User: The target is a YlxR family protein from an unclassified Eggerthella, possibly just one domain of it: MEKRTKQRTCIECRKACQKGELIRIVRTPDGQVEYDPSGKANGRGAYLCSLACLEKALQTHKLDKALRMKVNEEDNERIAQEVMSAVLD
The starting binder is a nanobody, numbered sequentially along its chain: EVQLQESGGGLVQAGGSLRLSCAASGSISSDDVWGWYRQAPGKQREVVAVIFSLGNTYYVDSVKGRFTISRDNAKNTVYLQMNSLKPEDTAVYYCNVNFPTGVNDQEWGKGTLVTVSS

The two are predicted to dock like this:
Amino acid sequence: MEKRTKQRTCIECRKACQKGELIRIVRTPDGQVEYDPSGKANGRGAYLCSLACLEKALQTHKLDKALRMKVNEEDNERIAQEVMSAVLD
Amino acid sequence: EVQLQESGGGLVQAGGSLRLSCAASGSISSDDVWGWYRQAPGKQREVVAVIFSLGNTYYVDSVKGRFTISRDNAKNTVYLQMNSLKPEDTAVYYCNVNFPTGVNDQEWGKGTLVTVSS
Repeated sequence: MEKRTKQRTCIECRKACQKGELIRIVRTPDGQVEYDPSGKANGRGAYLCSLACLEKALQTHKLDKALRMKVNEEDNERIAQEVMSAVLD
Repeated sequence: EVQLQESGGGLVQAGGSLRLSCAASGSISSDDVWGWYRQAPGKQREVVAVIFSLGNTYYVDSVKGRFTISRDNAKNTVYLQMNSLKPEDTAVYYCNVNFPTGVNDQEWGKGTLVTVSS
């Protein structure tokens, strides 16, 4: 029996949530870090369950380990802007 | 059940100032993320300012240096101090709170109109 809901763990609080309930940040194949609102972008993903977890993860550089890349402060600011703009939906 | 109520909107001359308030009823914690958004006539709603649970703030570029978001957790209230107002700041301003239980767990206020005349 293989039917189950896909779950991902928040890199900040470690809670397991359904994939559609999480913020996905992706390292694209060309090495860029982006917010992925679709959940379907190609690349290595890191997941966060809330804006509060996003803030803490960015502040403590947890994305670096999760995405296996250096994520600089310019990337952090852009990611935050992208996620906050998507809250409107 | 949290309900948000904005106040402080109105008509103001360009260069003037207004202070918006958003009071919450119900349970609000320091872990909640508050924001101000606005929608000008014929435009999509856009983020204006956000104050995160740790106190970090974000502002859209067009308001940096002119607007300040702040919160008073004892009063369950968030504020937007708007200085040096411009006609392009004319919009309905909405308060939002985003809960740590999930990215889609949020509440919106009903909005308060700000009109900036030239």
Where do they meet?

Expert: Mostly along two helical stretches of the target, Leu51 to Gln59 and Asn76 to Leu88, and on loops around Glu21 and Cys49. The nanobody uses its CDR loops and part of its framework. All structures and binding effects here are predictions from modelled interfaces, not measurements.

User: Suppose the first trial swaps in V33W. Would that be an upgrade for binding?

Expert: No, a large predicted downgrade. The binder's Val33, in CDR1, rests against the target's Leu51 and Ala52. With tryptophan, no reliable binding arrangement emerges, so its contacts are unknown. The indole ring may simply be too big.

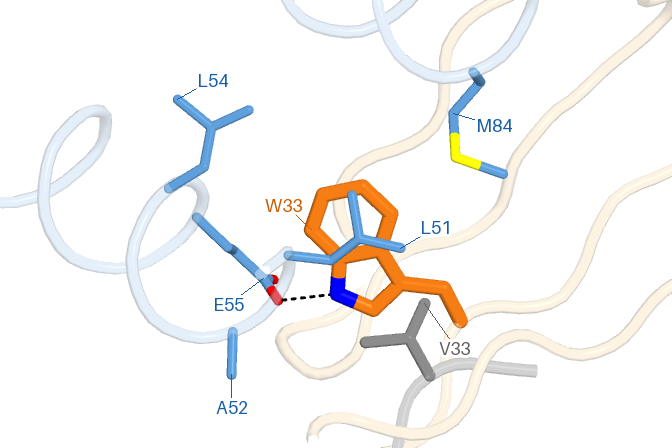
V33W near the target's Leu51, Ala52 and Glu55, with the old side chain gray, the new one orange and target residues blue. The close-ups each come from a single predicted structure, whose polar contacts are dashed; the text follows the consensus of the predictions, so the two can differ.

User: Tell me whether Y58R leaves binding better or worse.

Expert: Far better, as predicted. Tyr58 in CDR2 lies against the target's Gln81 and Met84. Arginine keeps Met84, touches Ala80 and forms salt bridges with Glu55 and Glu77. The binder's Ser53 and Leu54 lose their hydrogen bonds to Glu55, while its Tyr37 and Tyr59 gain bonds to the target's Met84 backbone and Gln81, respectively. Pairing a positive charge with two acids probably drives the gain. This becomes the running best.

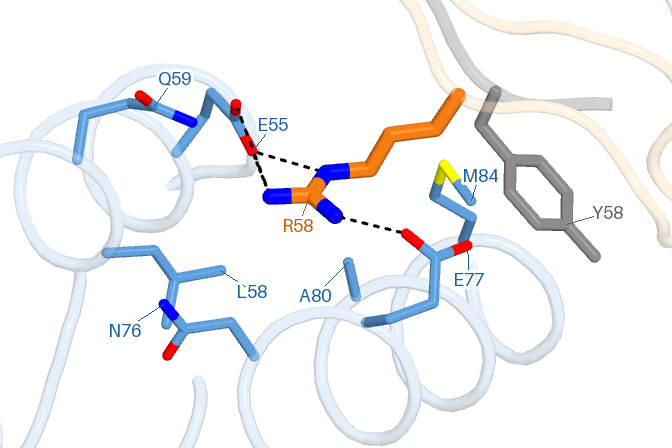
Y58R with the target's Glu55, Glu77, Ala80 and Met84.

User: Does adding V103I make a better or a worse binder?

Expert: A better one in the predictions. Val103 in CDR3 touches the target's Ile23 and makes a backbone-to-backbone hydrogen bond with Cys49. Isoleucine keeps both and also reaches Leu51 and Val87, so its extra carbon seems to fill a hydrophobic gap. The running best now carries Y58R/V103I.

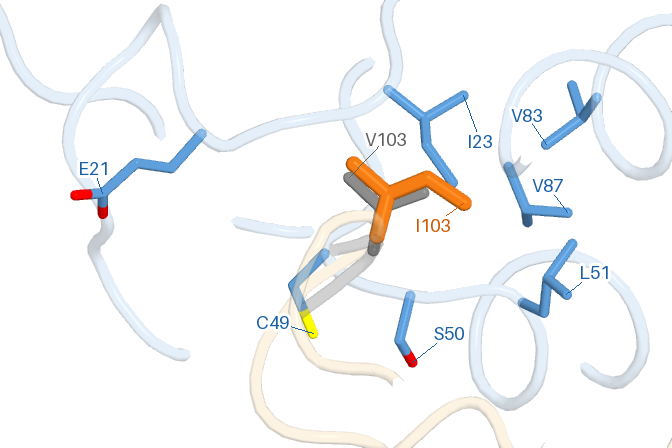
V103I among the target's Ile23, Cys49, Leu51 and Val87.

User: Would swapping in I28V be an upgrade?

Expert: No, the prediction is more of a wash. Neither side chain at this CDR1 position makes lasting contact with the target, so Ile28 stays.

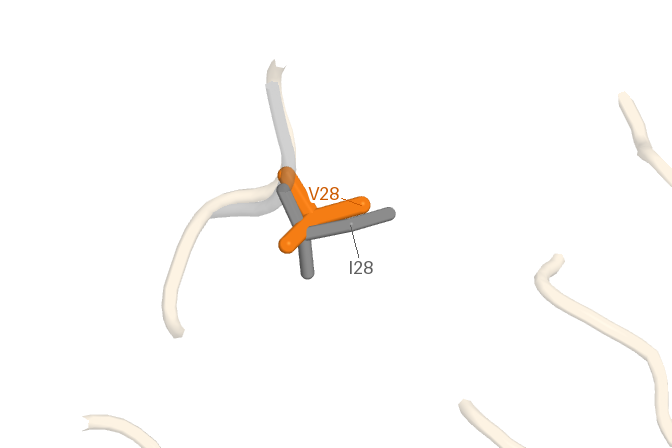
I28V, with no target residue close enough to draw.

User: Is binding better or worse than the running best with R58F?

Expert: It is predicted to be far worse. Phenylalanine lies against the target's Gln81 and Met84, as tyrosine does, and cannot form the salt bridges. The binder's Ser53 and Leu54 regain their hydrogen bonds to the target's Glu55, which apparently is poor compensation. Arg58 stays.

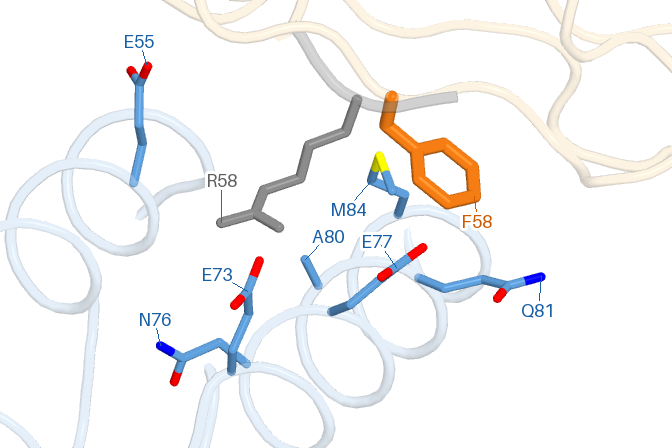
R58F near the target's Glu55, Glu77, Gln81 and Met84.

User: How would you assess the binder with R58L/G102V?

Expert: A much worse binder, computationally. The binder's Leu58 touches the target's Ala80 and Gln81 but makes no salt bridges. In CDR3, Gly102 only skims the target's Cys49 and Ser50; valine meets Glu21 instead, and neighbouring Ile103 loses its backbone bond to Cys49. The missing charge is a likely cause, though either substitution could contribute. Neither is kept.

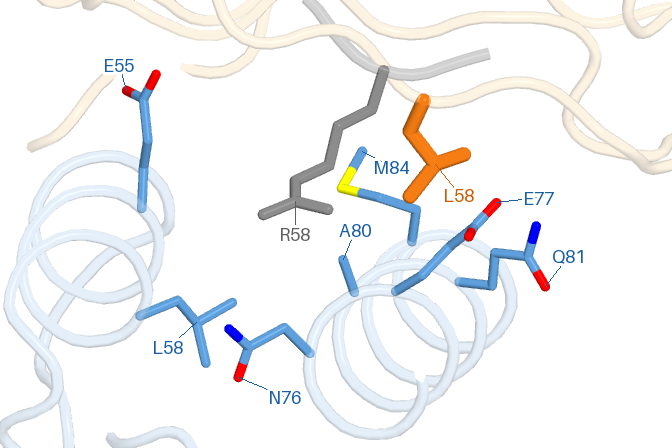
R58L with the target's Glu55, Glu77, Ala80 and Gln81.

User: Suppose D31N goes in. Is that an upgrade?

Expert: No, predicted binding is about level. Asp31 in CDR1 just brushes the target's Ala52, and asparagine brushes Ala52 and Lys56. The charge seems to matter little at this fringe, and Asp31 remains.

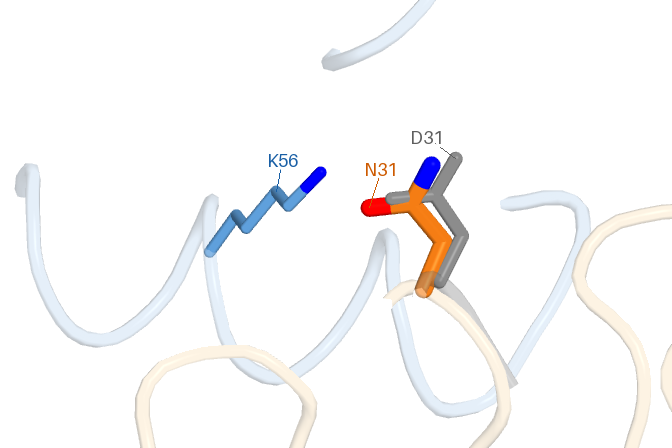
D31N beside the target's Lys56.

User: Tell me whether V33T/L54I comes out better or worse.

Expert: Neither; modelled binding looks about equal. Threonine, close to valine in shape, keeps the target's Leu51 but loses Ala52. In CDR2, isoleucine settles against the target's Lys56, which the binder's Leu54 only grazes. A small loss and gain could be cancelling, or both could be neutral. The running best is unchanged.

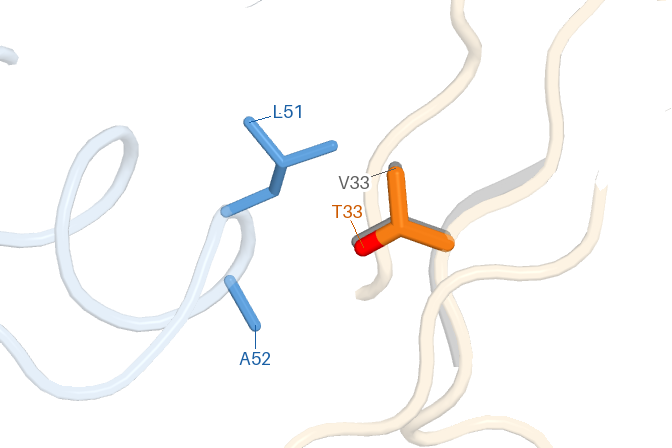
V33T next to the target's Leu51 and Ala52.

User: Does V33F/S53Y turn this into a better or a worse binder?

Expert: A far worse one, by prediction. The binder's Val33 sits against the target's Leu51 and Ala52, and Ser53 in CDR2 skims Lys56. With both aromatic, the complex cannot be modelled with confidence. That echoes V33W and suggests crowding at position 33, but the tyrosine may share the blame. Both are dropped.

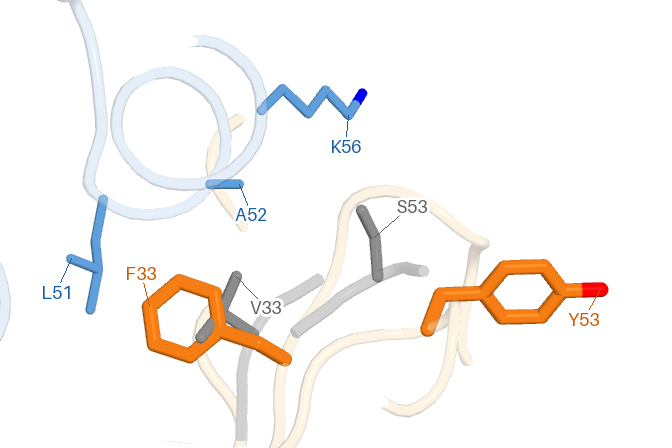
V33F/S53Y near the target's Leu51, Ala52 and Lys56.

User: Would N98Y/P100Q be an upgrade?

Expert: No, a large computed downgrade. In CDR3, tyrosine keeps Asn98's contact with the target's Leu51 and adds Val87, while glutamine, like Pro100, only grazes the target around Ser50. Elsewhere, the binder's Val33 loses Leu51, Phe52 loses Met84 and Ile103 loses its bond to Cys49. The larger side chains may unseat their neighbours, though their roles cannot be separated. The pair is discarded.

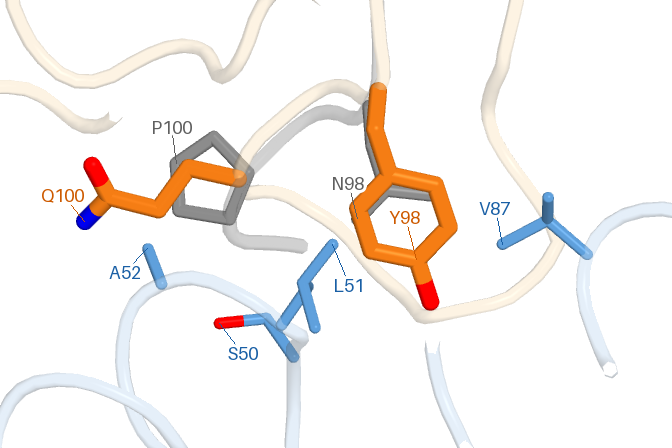
N98Y/P100Q with the target's Ser50, Leu51, Ala52 and Val87.

User: Does F52L/I103V leave binding better or worse?

Expert: Worse, according to the prediction. Phe52 in CDR2 spans the target's Leu51, Glu55 and Met84, whereas leucine retains only Glu55. The binder shifts, and its Val103 meets Cys17, Glu21 and Cys49 instead of the hydrophobic Ile23, Leu51 and Val87. A new salt bridge from the binder's Asp31 to the target's Lys56 seems insufficient to make up for this. Reversing V103I could explain the drop in part or in full. Phe52 and Ile103 stay.

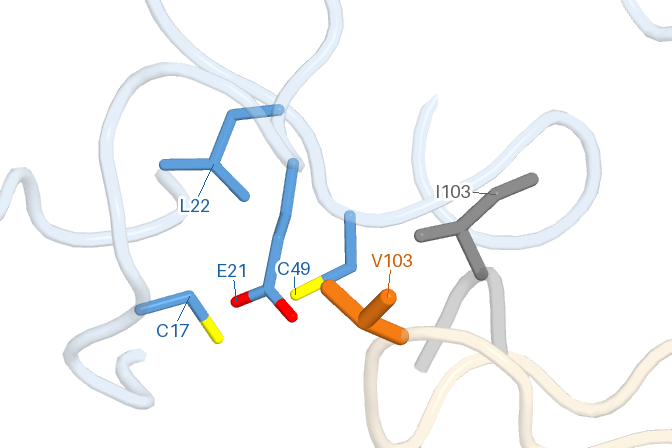
I103V near the target's Cys17, Glu21 and Cys49, with the old binder laid onto the new pose.

User: Is it a better or a worse binder with F99V?

Expert: Much worse, as modelled. Phe99 in CDR3 hardly reaches the target's Ser50, and valine has no stable contact, so direct contacts do not explain the size of the drop. However, the binder's Ile103 loses Leu51 and its Cys49 bond, and Phe52 loses Met84. The ring may brace CDR3 from within, and it is retained.

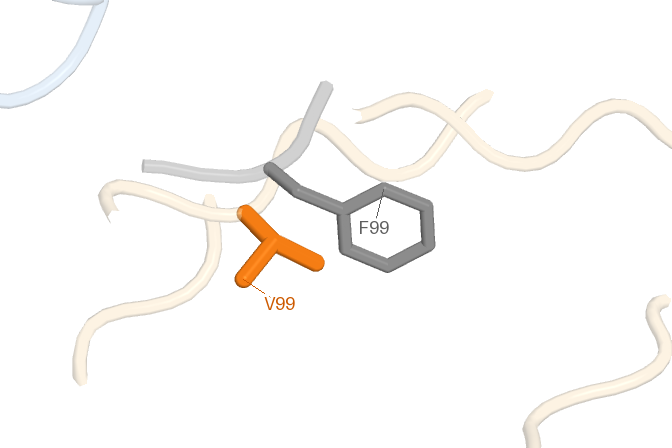
F99V, with no target residue near enough to show.

User: Suppose someone swaps in N56S. An upgrade?

Expert: No, it is expected to be a wash. Asn56 in CDR2 both leans on the target's Glu55 and hydrogen-bonds to it. The shorter serine keeps just the bond, which seems to suffice. The running best still has Asn56.

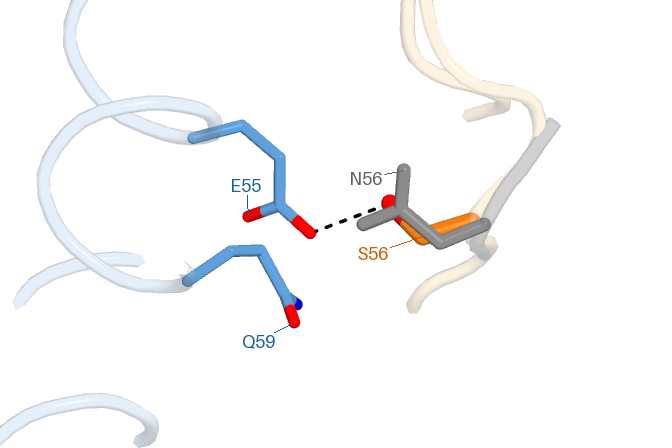
N56S beside the target's Glu55 and Gln59.

User: Tell me whether L54I/N56S binds better or worse than the running best.

Expert: Better, in the predictions. Where the binder's Leu54 only skims the target's Lys56, isoleucine nestles against Glu55, Lys56 and Gln59. Ser56 keeps the hydrogen bond to Glu55. Since N56S alone is neutral, isoleucine appears to supply the gain here. Yet L54I brings no net gain alongside V33T, so it may need the room serine leaves. Both join the running best.

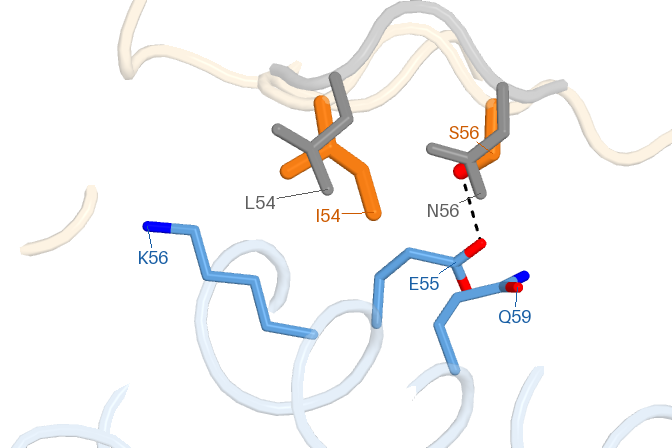
L54I/N56S with the target's Glu55, Lys56 and Gln59.

User: Does R58Y now make a better or a worse binder?

Expert: A far worse binder, by prediction. Restoring tyrosine trades the salt bridges with the target's Glu55 and Glu77 for the original contacts with Gln81 and Met84. Its hydroxyl apparently cannot stand in for a charge, so Arg58 remains.

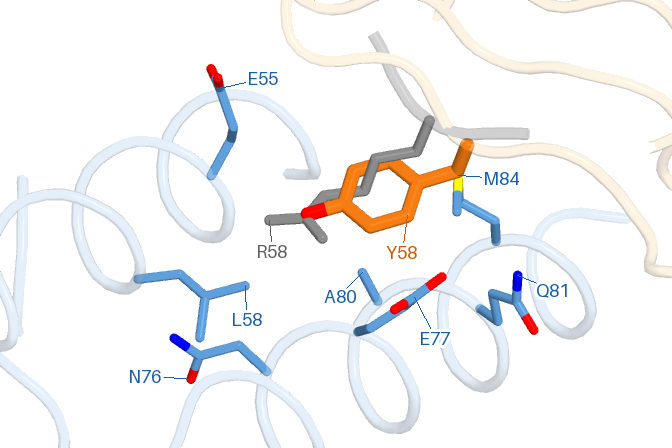
R58Y near the target's Glu55, Glu77, Gln81 and Met84.

User: Would swapping in P100A be an upgrade?

Expert: No, computed binding is comparable. In the running best, the backbone of Pro100 hydrogen-bonds to the target's Ser50. Alanine only brushes Ser50 and Ala52, but the binder's Thr101 gains a backbone bond to the target's Lys15, perhaps an even exchange. Pro100 stays.

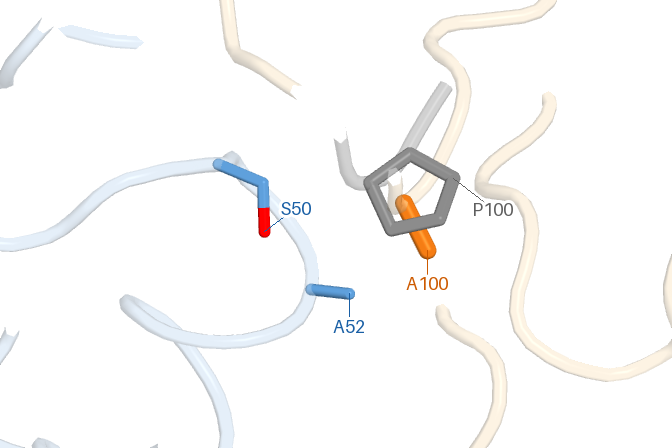
P100A beside the target's Ser50 and Ala52.

User: Which design is best overall?

Expert: The one carrying L54I/N56S/Y58R/V103I, which has a confidently modelled interface and is predicted to bind far better than the start: EVQLQESGGGLVQAGGSLRLSCAASGSISSDDVWGWYRQAPGKQREVVAVIFSIGSTRYVDSVKGRFTISRDNAKNTVYLQMNSLKPEDTAVYYCNVNFPTGINDQEWGKGTLVTVSS

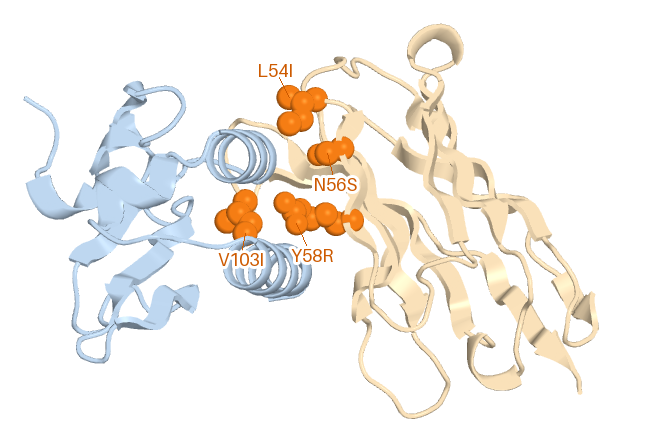
The whole final complex, with the target pale blue, the binder pale orange and side chains that differ from the start as orange spheres.

User: So what does this target want from a binder?

Expert: Most clearly, the predictions favor arginine at binder position 58, bridging the target's Glu55 and Glu77. Nearby, they favor isoleucine at 54 together with serine at 56, one lying along the helix and the other hydrogen-bonding to Glu55.

They also favor hydrophobic cover that fits. The binder's compact Val33 and aromatic Phe52 meet the target's Leu51, with Phe52 extending to Met84. Isoleucine is preferred to valine at 103, although Ile23 is its only steady partner in the final model. Framework residues Tyr37, Arg45, Val47 and Trp108 cover the target's Met84, Val87 and Leu88, but no trial tests them.

The predictions argue against uncharged replacements at 58, aromatic bulk at 33, enlarging 98 and 100 together, and shrinking Phe99, which seems to matter despite hardly meeting the target. Conservative changes at 28 and 31 make little predicted difference.